The target was orotate phosphoribosyltransferase, an enzyme of pyrimidine biosynthesis, from the TACK group of archaea. Its site combined loops rich in basic and hydroxyl-bearing side chains with a neighbouring helical surface of mixed nonpolar and charged character.

Target sequence: MNVADILKRIGAVQIGEFILSSGRMSRVYVDLRKLPSYPQAFKEVTQAMARVASRLNFDFICGIAVGGLPLATAVAYEMEKRLIYVRKEKKEHGTGKIIEGDFEPGAKVLVLDDVATTGASILHAVKVLRSAGLVVEESLVVVDRLEGAREALYEAGVRLYALVTLKDLLGGGESGV

The starting design was a 63-residue minibinder: NHTEEEDEELAERMLDEALALLMEYYDENGGTTFQAVRYFMSLLDESSDAEWVLEEARKFVAQ

The two are predicted to dock like this:
Amino acid sequence: MNVADILKRIGAVQIGEFILSSGRMSRVYVDLRKLPSYPQAFKEVTQAMARVASRLNFDFICGIAVGGLPLATAVAYEMEKRLIYVRKEKKEHGTGKIIEGDFEPGAKVLVLDDVATTGASILHAVKVLRSAGLVVEESLVVVDRLEGAREALYEAGVRLYALVTLKDLLGGGESGV
Amino acid sequence: NHTEEEDEELAERMLDEALALLMEYYDENGGTTFQAVRYFMSLLDESSDAEWVLEEARKFVAQ
């Protein structure tokens, strides 16, 4: 069963008419926070993420709190990779409080999240990680909503990978490949 | 007050909206996604307050 079907089956993806938390309308509701509540689905998605990540060259996985952190933790555990994570908390300290975990300057980091929209949260993490001396050139998400994240991240020197896109979730419309 | 998780979700939504506004503005005005990303990142340099970032983006695109 492919990732799109898994997400639809557990209700993490729903097709219809929705008002998103931003107030915008969409035909696709995506909420991967429920994924860990479905152990078999969570394992399958984790393994799919790990397979993609295994083809990339990096030292650490970085999760983005809070919604993306369970998946990042599971993928890092599966791959036996070190894990750090970034908070979005407003901070007044010049400390490493925004980045949790131990790391070495110069290390290469894969930024892992559950859903990409515009890429703003990933760009925030990229800025924070680079300011700490880390190398960030790649990011991986489960769902790319095709709302500009790939282009925005590319302009910041980050290649975005995704297990599925919004087009895949809508059935793609491509029957002959 | 809502949970810390709900506050993070709200911040995420505000940051997404801010970048979306900037990308739309530059697209409509003959600019590039690079310009939108550069300006967005400059706002993040000044503050991690998502509400402030969104308000600044709104002011910028309204001029």

All structures and binding outcomes described here were predicted by computation, and none was measured. In the starting model, the binder's first helix ran along the target's loops, meeting Arg33, Val66, Arg87, Lys88, Thr117 and Thr118. Its second helix lay against the target's helices, around Ala120, Leu123, His124, Lys127 and Glu155.

The first mutant changed binder leucine 19 to valine, at a first-helix position that rested on target Thr118 and Ala120. Predicted binding came out about level with the running best, so the starting design was retained. Valine touched the same residues, while binder Met23 lost contact with target Thr118 and binder Glu8 gained a hydrogen bond to the backbone of target Lys88. The smaller side chain apparently covered this patch adequately.

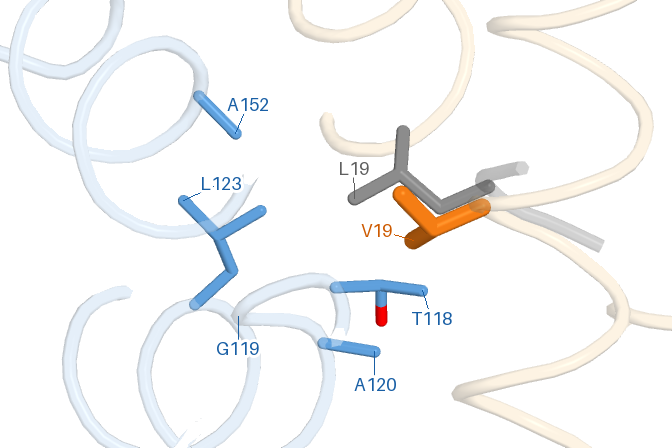
Binder leucine 19 to valine near target Thr118 and Ala120, with the old side chain in gray, the new one in orange and target residues in blue. The close-ups each come from a single predicted structure, whose polar contacts are dashed; some don't hold up in repeat predictions, and the text doesn't count them.

Binder glutamate 5, which lay against target Val66 near the start of the first helix, was mutated to phenylalanine. This mutant was expected to bind about as tightly as the running best, and it was not kept. The ring also lay against Val66, suggesting that either it or the carbon stem of glutamate could supply the contact.

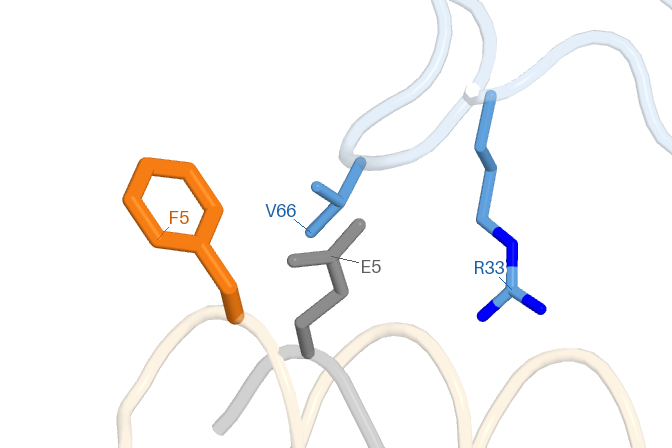
Binder glutamate 5 to phenylalanine, with target Arg33 and Val66.

In the binder's second helix, leucine 44 to tryptophan replaced a residue nestled against target His124 and Lys127. The mutation was predicted to reduce affinity sharply compared with the running best. No reliable bound arrangement emerged, so new contacts could not be assigned. The indole may have been too large for the space that leucine occupied.

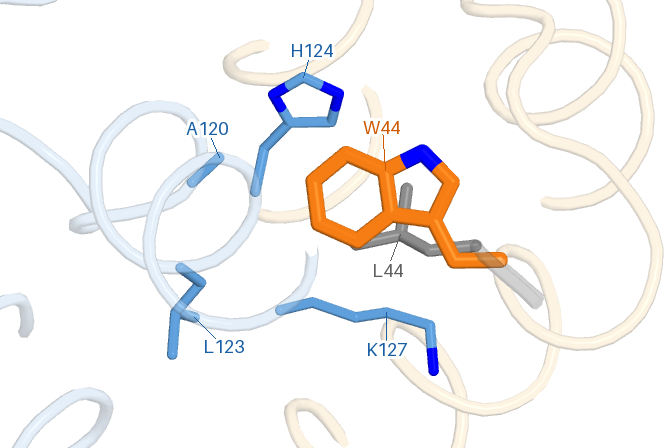
Binder leucine 44 to tryptophan, with target Leu123, His124 and Lys127.

One helical turn earlier, binder phenylalanine 40 was changed to isoleucine. Its ring had covered target Ala120 and Leu123. Binding was expected to be far weaker than the running best's, and the mutant could not be placed on the target with confidence. A shorter, branched side chain probably could not reproduce the reach and flat face of the ring.

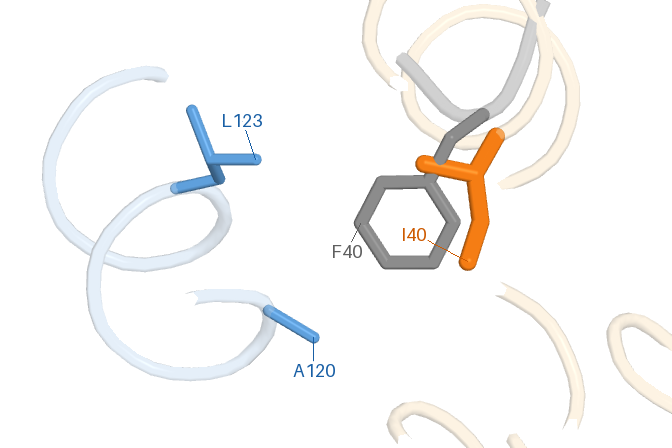
Binder phenylalanine 40 to isoleucine, laid onto the earlier design's pose beside target Ala120 and Leu123.

Another mutant took binder leucine 19, the neighbour of target Thr118 and Ala120, to isoleucine. When binding was modelled, the result was a loss relative to the running best, with the binder's placement left uncertain. The contacts offered no explanation, and branching near the backbone was not a sufficient one, since valine shares that feature and had been tolerated.

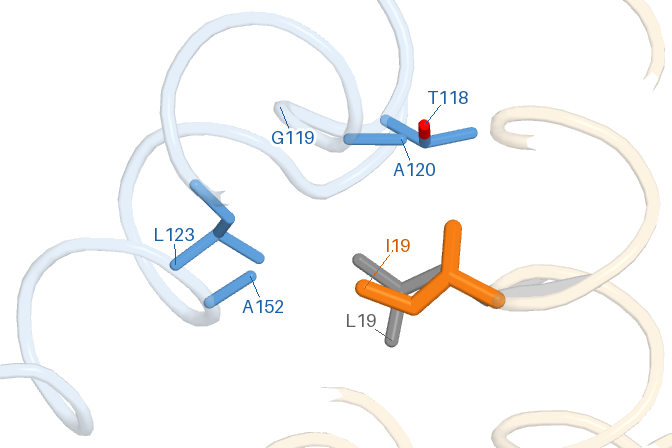
Binder leucine 19 to isoleucine, with target Thr118, Gly119 and Ala120.

Binder phenylalanine 40 to tyrosine added a hydroxyl to the ring that sat on target Ala120 and Leu123. This mutant was expected to bind more tightly than the running best, and it took over that role. Tyrosine preserved the packing and formed a hydrogen bond to the backbone of Ala120, while binder Glu8 bonded to the backbone of target Lys88. The hydroxyl probably helped by anchoring a ring that already fitted.

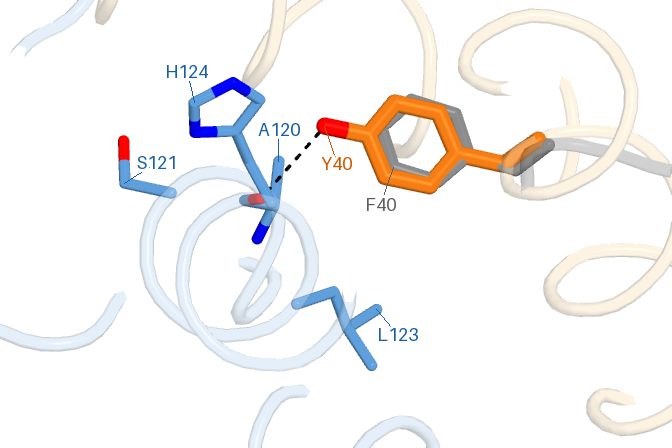
Binder phenylalanine 40 to tyrosine, with target Ala120, Ser121 and Leu123.

With Tyr40 in place, binder phenylalanine 34 was mutated to arginine. The old ring, early in the second helix, had leaned on target Glu155. The mutation was predicted to enhance affinity over the running best and was carried forward. Arginine also leaned on Glu155, and its positive charge likely suited that acidic neighbour better, although this model showed no salt bridge between them.

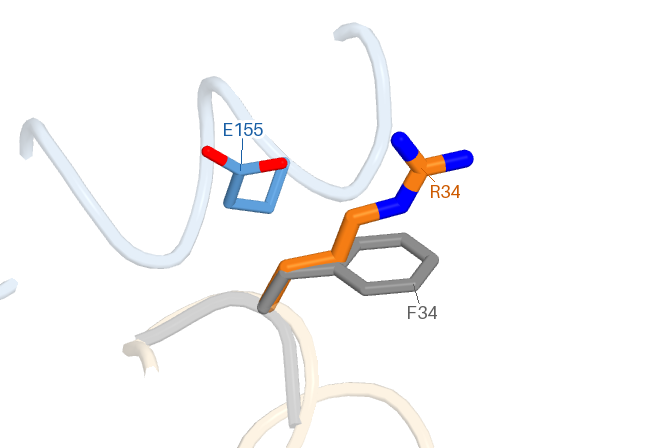
Binder phenylalanine 34 to arginine, with target Glu155.

Binder aspartate 16 to tyrosine altered a first-helix residue that hydrogen-bonded to target Thr117 and Thr118, including the backbone of the latter. Expected binding was much weaker than the running best's, and no dependable model of the complex resulted. A compact carboxylate readily accepts hydrogen bonds from a loop's hydroxyls and amides, an arrangement that a bulky phenol presumably could not match.

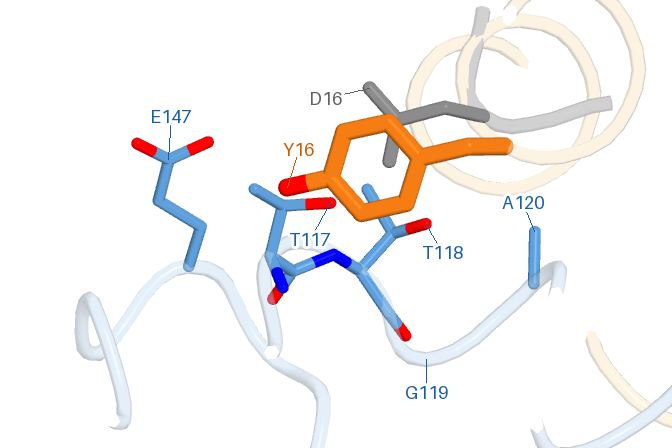
Binder aspartate 16 to tyrosine, laid onto the earlier design's pose beside target Thr117 and Thr118.

Binder tyrosine 40, which covered target Ala120 and Leu123 and bonded to the Ala120 backbone, was changed to leucine. The binding prediction was a large loss relative to the running best. Leucine only grazed Ala120, the binder shifted, and its Glu8 and Ala11 lost interactions with target Lys88. Together with the isoleucine result, this suggested that the position needed an aromatic ring and that hydrophobicity alone was insufficient.

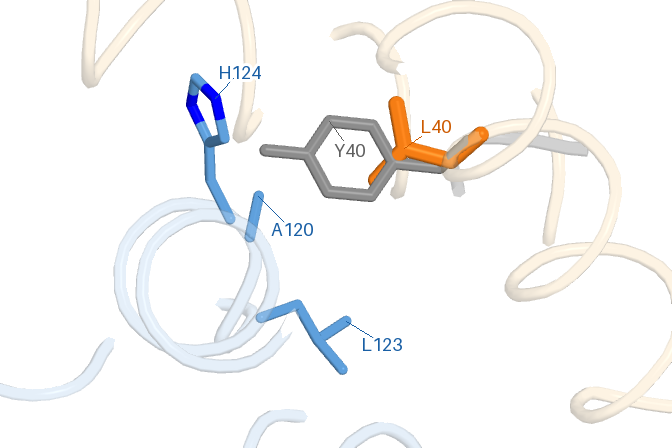
Binder tyrosine 40 to leucine, with target Ala120, Leu123 and His124.

Binder arginine 34 to tyrosine put a ring back at the position facing target Glu155. The mutant was expected to bind more weakly than the running best. Tyrosine still touched Glu155, but binder Val37 no longer did. With both phenylalanine and tyrosine ranking below arginine, positive charge seemed to be the useful property here.

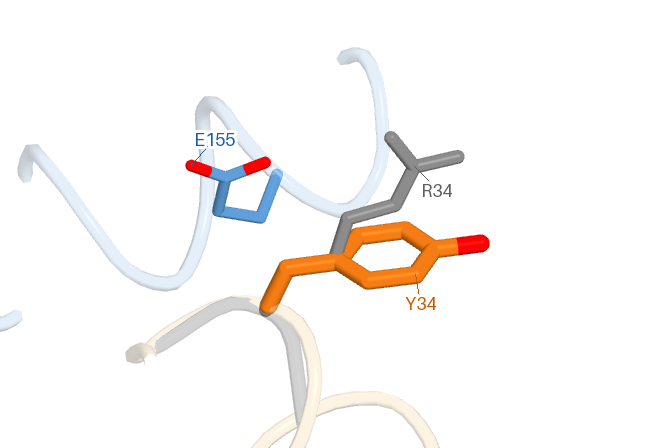
Binder arginine 34 to tyrosine, with target Glu155.

Binder methionine 14, a first-helix residue with no persistent target contact, was mutated to glutamate. This was predicted to enhance affinity compared with the running best, and Glu14 joined Arg34 and Tyr40 in the design carried forward. Glutamate made no lasting contact either, so the interface did not explain the gain. An effect on the helix itself, or longer-range attraction to the target's basic loops, remained a possibility.

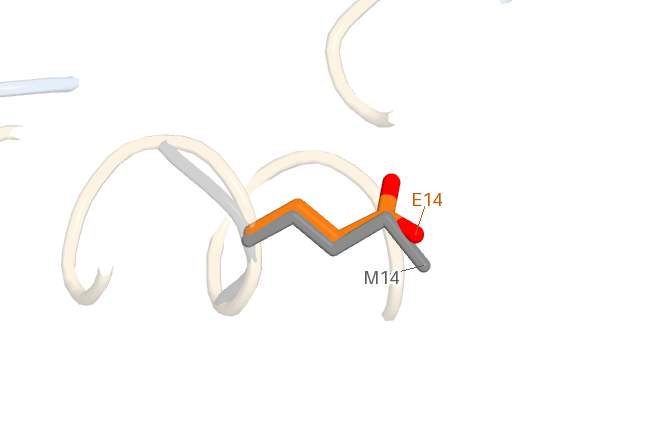
Binder methionine 14 to glutamate, with no target residue near enough to be drawn.

Binder glutamate 5 to glycine removed the side chain that met target Val66. Binding was expected to be weaker than the running best's. Glycine had no stable contact with the target, and the salt bridge from binder Glu4 to target Arg87 also disappeared. Since phenylalanine had been tolerated here, lost packing or a more flexible helix was a likelier cause than lost charge.

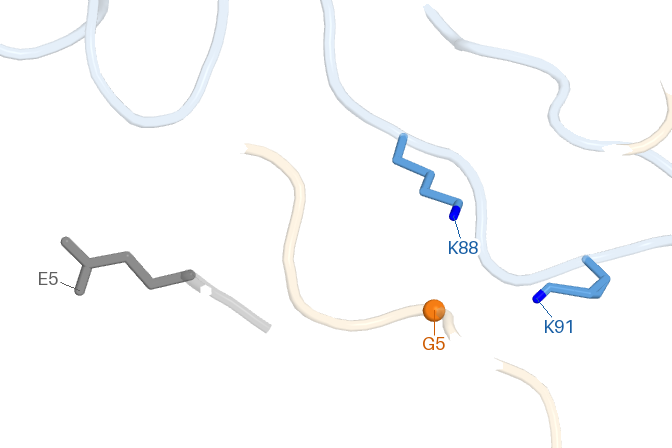
Binder glutamate 5 to glycine, with the old binder laid onto the new pose near target Lys88 and Lys91.

A turn further along, binder glutamate 9, the salt-bridge partner of target Arg33, was changed to serine. Computed binding showed a loss against the running best. Serine held no regular contact, and the hydrogen bond from binder Glu8 moved from the backbone of target Lys88 to that of Val66. Short and neutral, serine probably could not replace the charge pairing with Arg33.

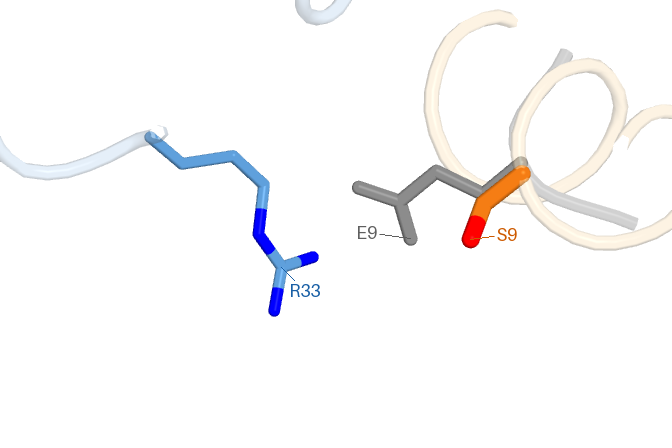
Binder glutamate 9 to serine, with target Arg33.

Binder glutamate 12 to tyrosine replaced a first-helix carboxylate that sat close to another negative charge, target Asp113. This mutant was expected to bind less tightly than the running best. The ring settled against target Ile64, Lys88 and Ser121, but binder Glu8 lost its packing against target Arg87 and its bond to the Lys88 backbone. Disturbing that loop contact may have cost more than relieving the repulsion gained.

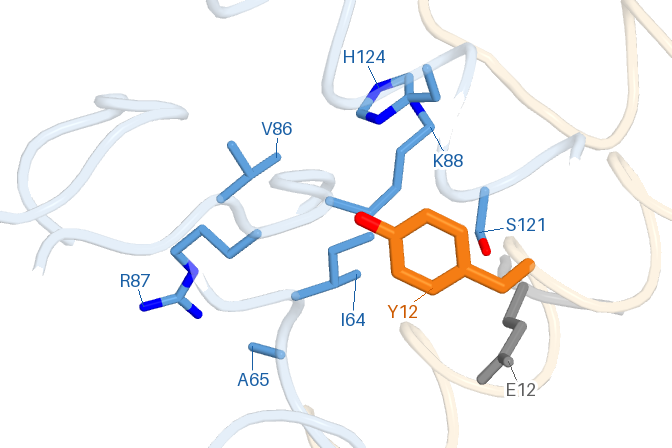
Binder glutamate 12 to tyrosine, with target Ile64, Arg87, Lys88 and Ser121.

Binder leucine 15, which reached from the first helix to target Lys88 and His124, was mutated to valine. The mutation was predicted to reduce affinity relative to the running best. Valine touched target Ala120 instead, and although some contacts formed elsewhere, binder Glu8 lost interactions with target Arg87 and Lys88. Leucine's extra length likely helped it span the target's loop and helix.

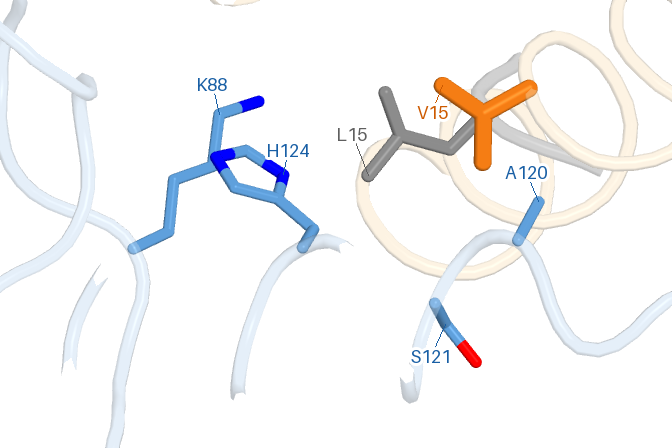
Binder leucine 15 to valine, with target Lys88, Ala120 and His124.

Binder tyrosine 40 to phenylalanine restored the starting residue beside target Ala120 and Leu123, removing the hydroxyl that bonded to the Ala120 backbone. Expected binding was weaker than the running best's. The ring kept its packing without the hydrogen bond, and binder Glu4, Glu5 and Glu8 lost contacts with the target's loops. This supported the inference that the hydroxyl itself contributed.

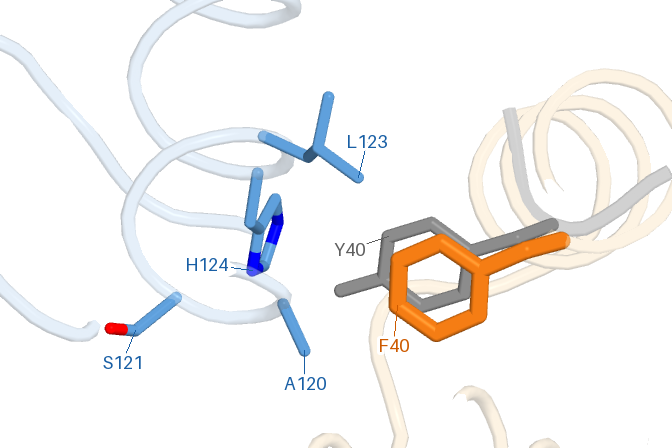
Binder tyrosine 40 to phenylalanine, with target Ala120 and Leu123.

Binder serine 48, in the loop after the second helix, was changed to tyrosine. It had only brushed target Ile98 and His124. Modelled binding fell below that of the running best. Tyrosine lay against target His124 and Lys127, and its backbone bonded to that of target Thr95, but binder Glu4, Glu5 and Glu8 gave up contacts with target Arg87 or Val66. Accommodating the ring may have unseated the first helix.

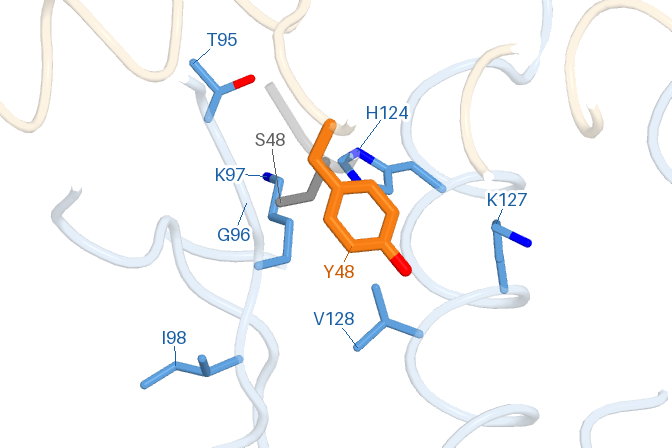
Binder serine 48 to tyrosine, with target Thr95, Ile98, His124 and Lys127.

The best design overall combined methionine 14 to glutamate, phenylalanine 34 to arginine and phenylalanine 40 to tyrosine. It was predicted to bind far better than the start, and its confidently modelled interface included a salt bridge between binder Arg34 and target Glu155.

Final sequence: NHTEEEDEELAERELDEALALLMEYYDENGGTTRQAVRYYMSLLDESSDAEWVLEEARKFVAQ

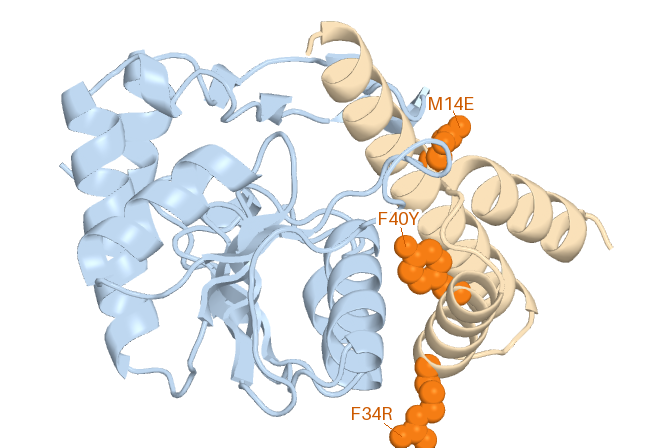
The whole final complex, with the target in pale blue, the binder in pale orange and the side chains that differ from the start as orange spheres.

Against this target, the predictions favored an acidic first helix, with binder Glu9 paired with target Arg33, binder Asp16 bonded to target Thr117 and Thr118, and binder Glu4 and Glu8, neither of them varied, engaging the target's Arg87 loop. On that helix they also favored leucine at 15, leucine or valine at 19, a side chain at 5 able to reach target Val66 and, for unclear reasons, glutamate at 14. On the second helix they preferred arginine at 34 opposite target Glu155, tyrosine at 40 over target Ala120 and Leu123, and leucine at 44 against target His124 and Lys127.

The largest predicted penalties came from aliphatic residues at binder position 40 and bulky rings at 16 and 44. Shortening the side chains at 5, 9 or 15 was also disfavored, as were isoleucine at 19 and tyrosine at 12 or 48, where the added ring came with lost contacts along the target's loops.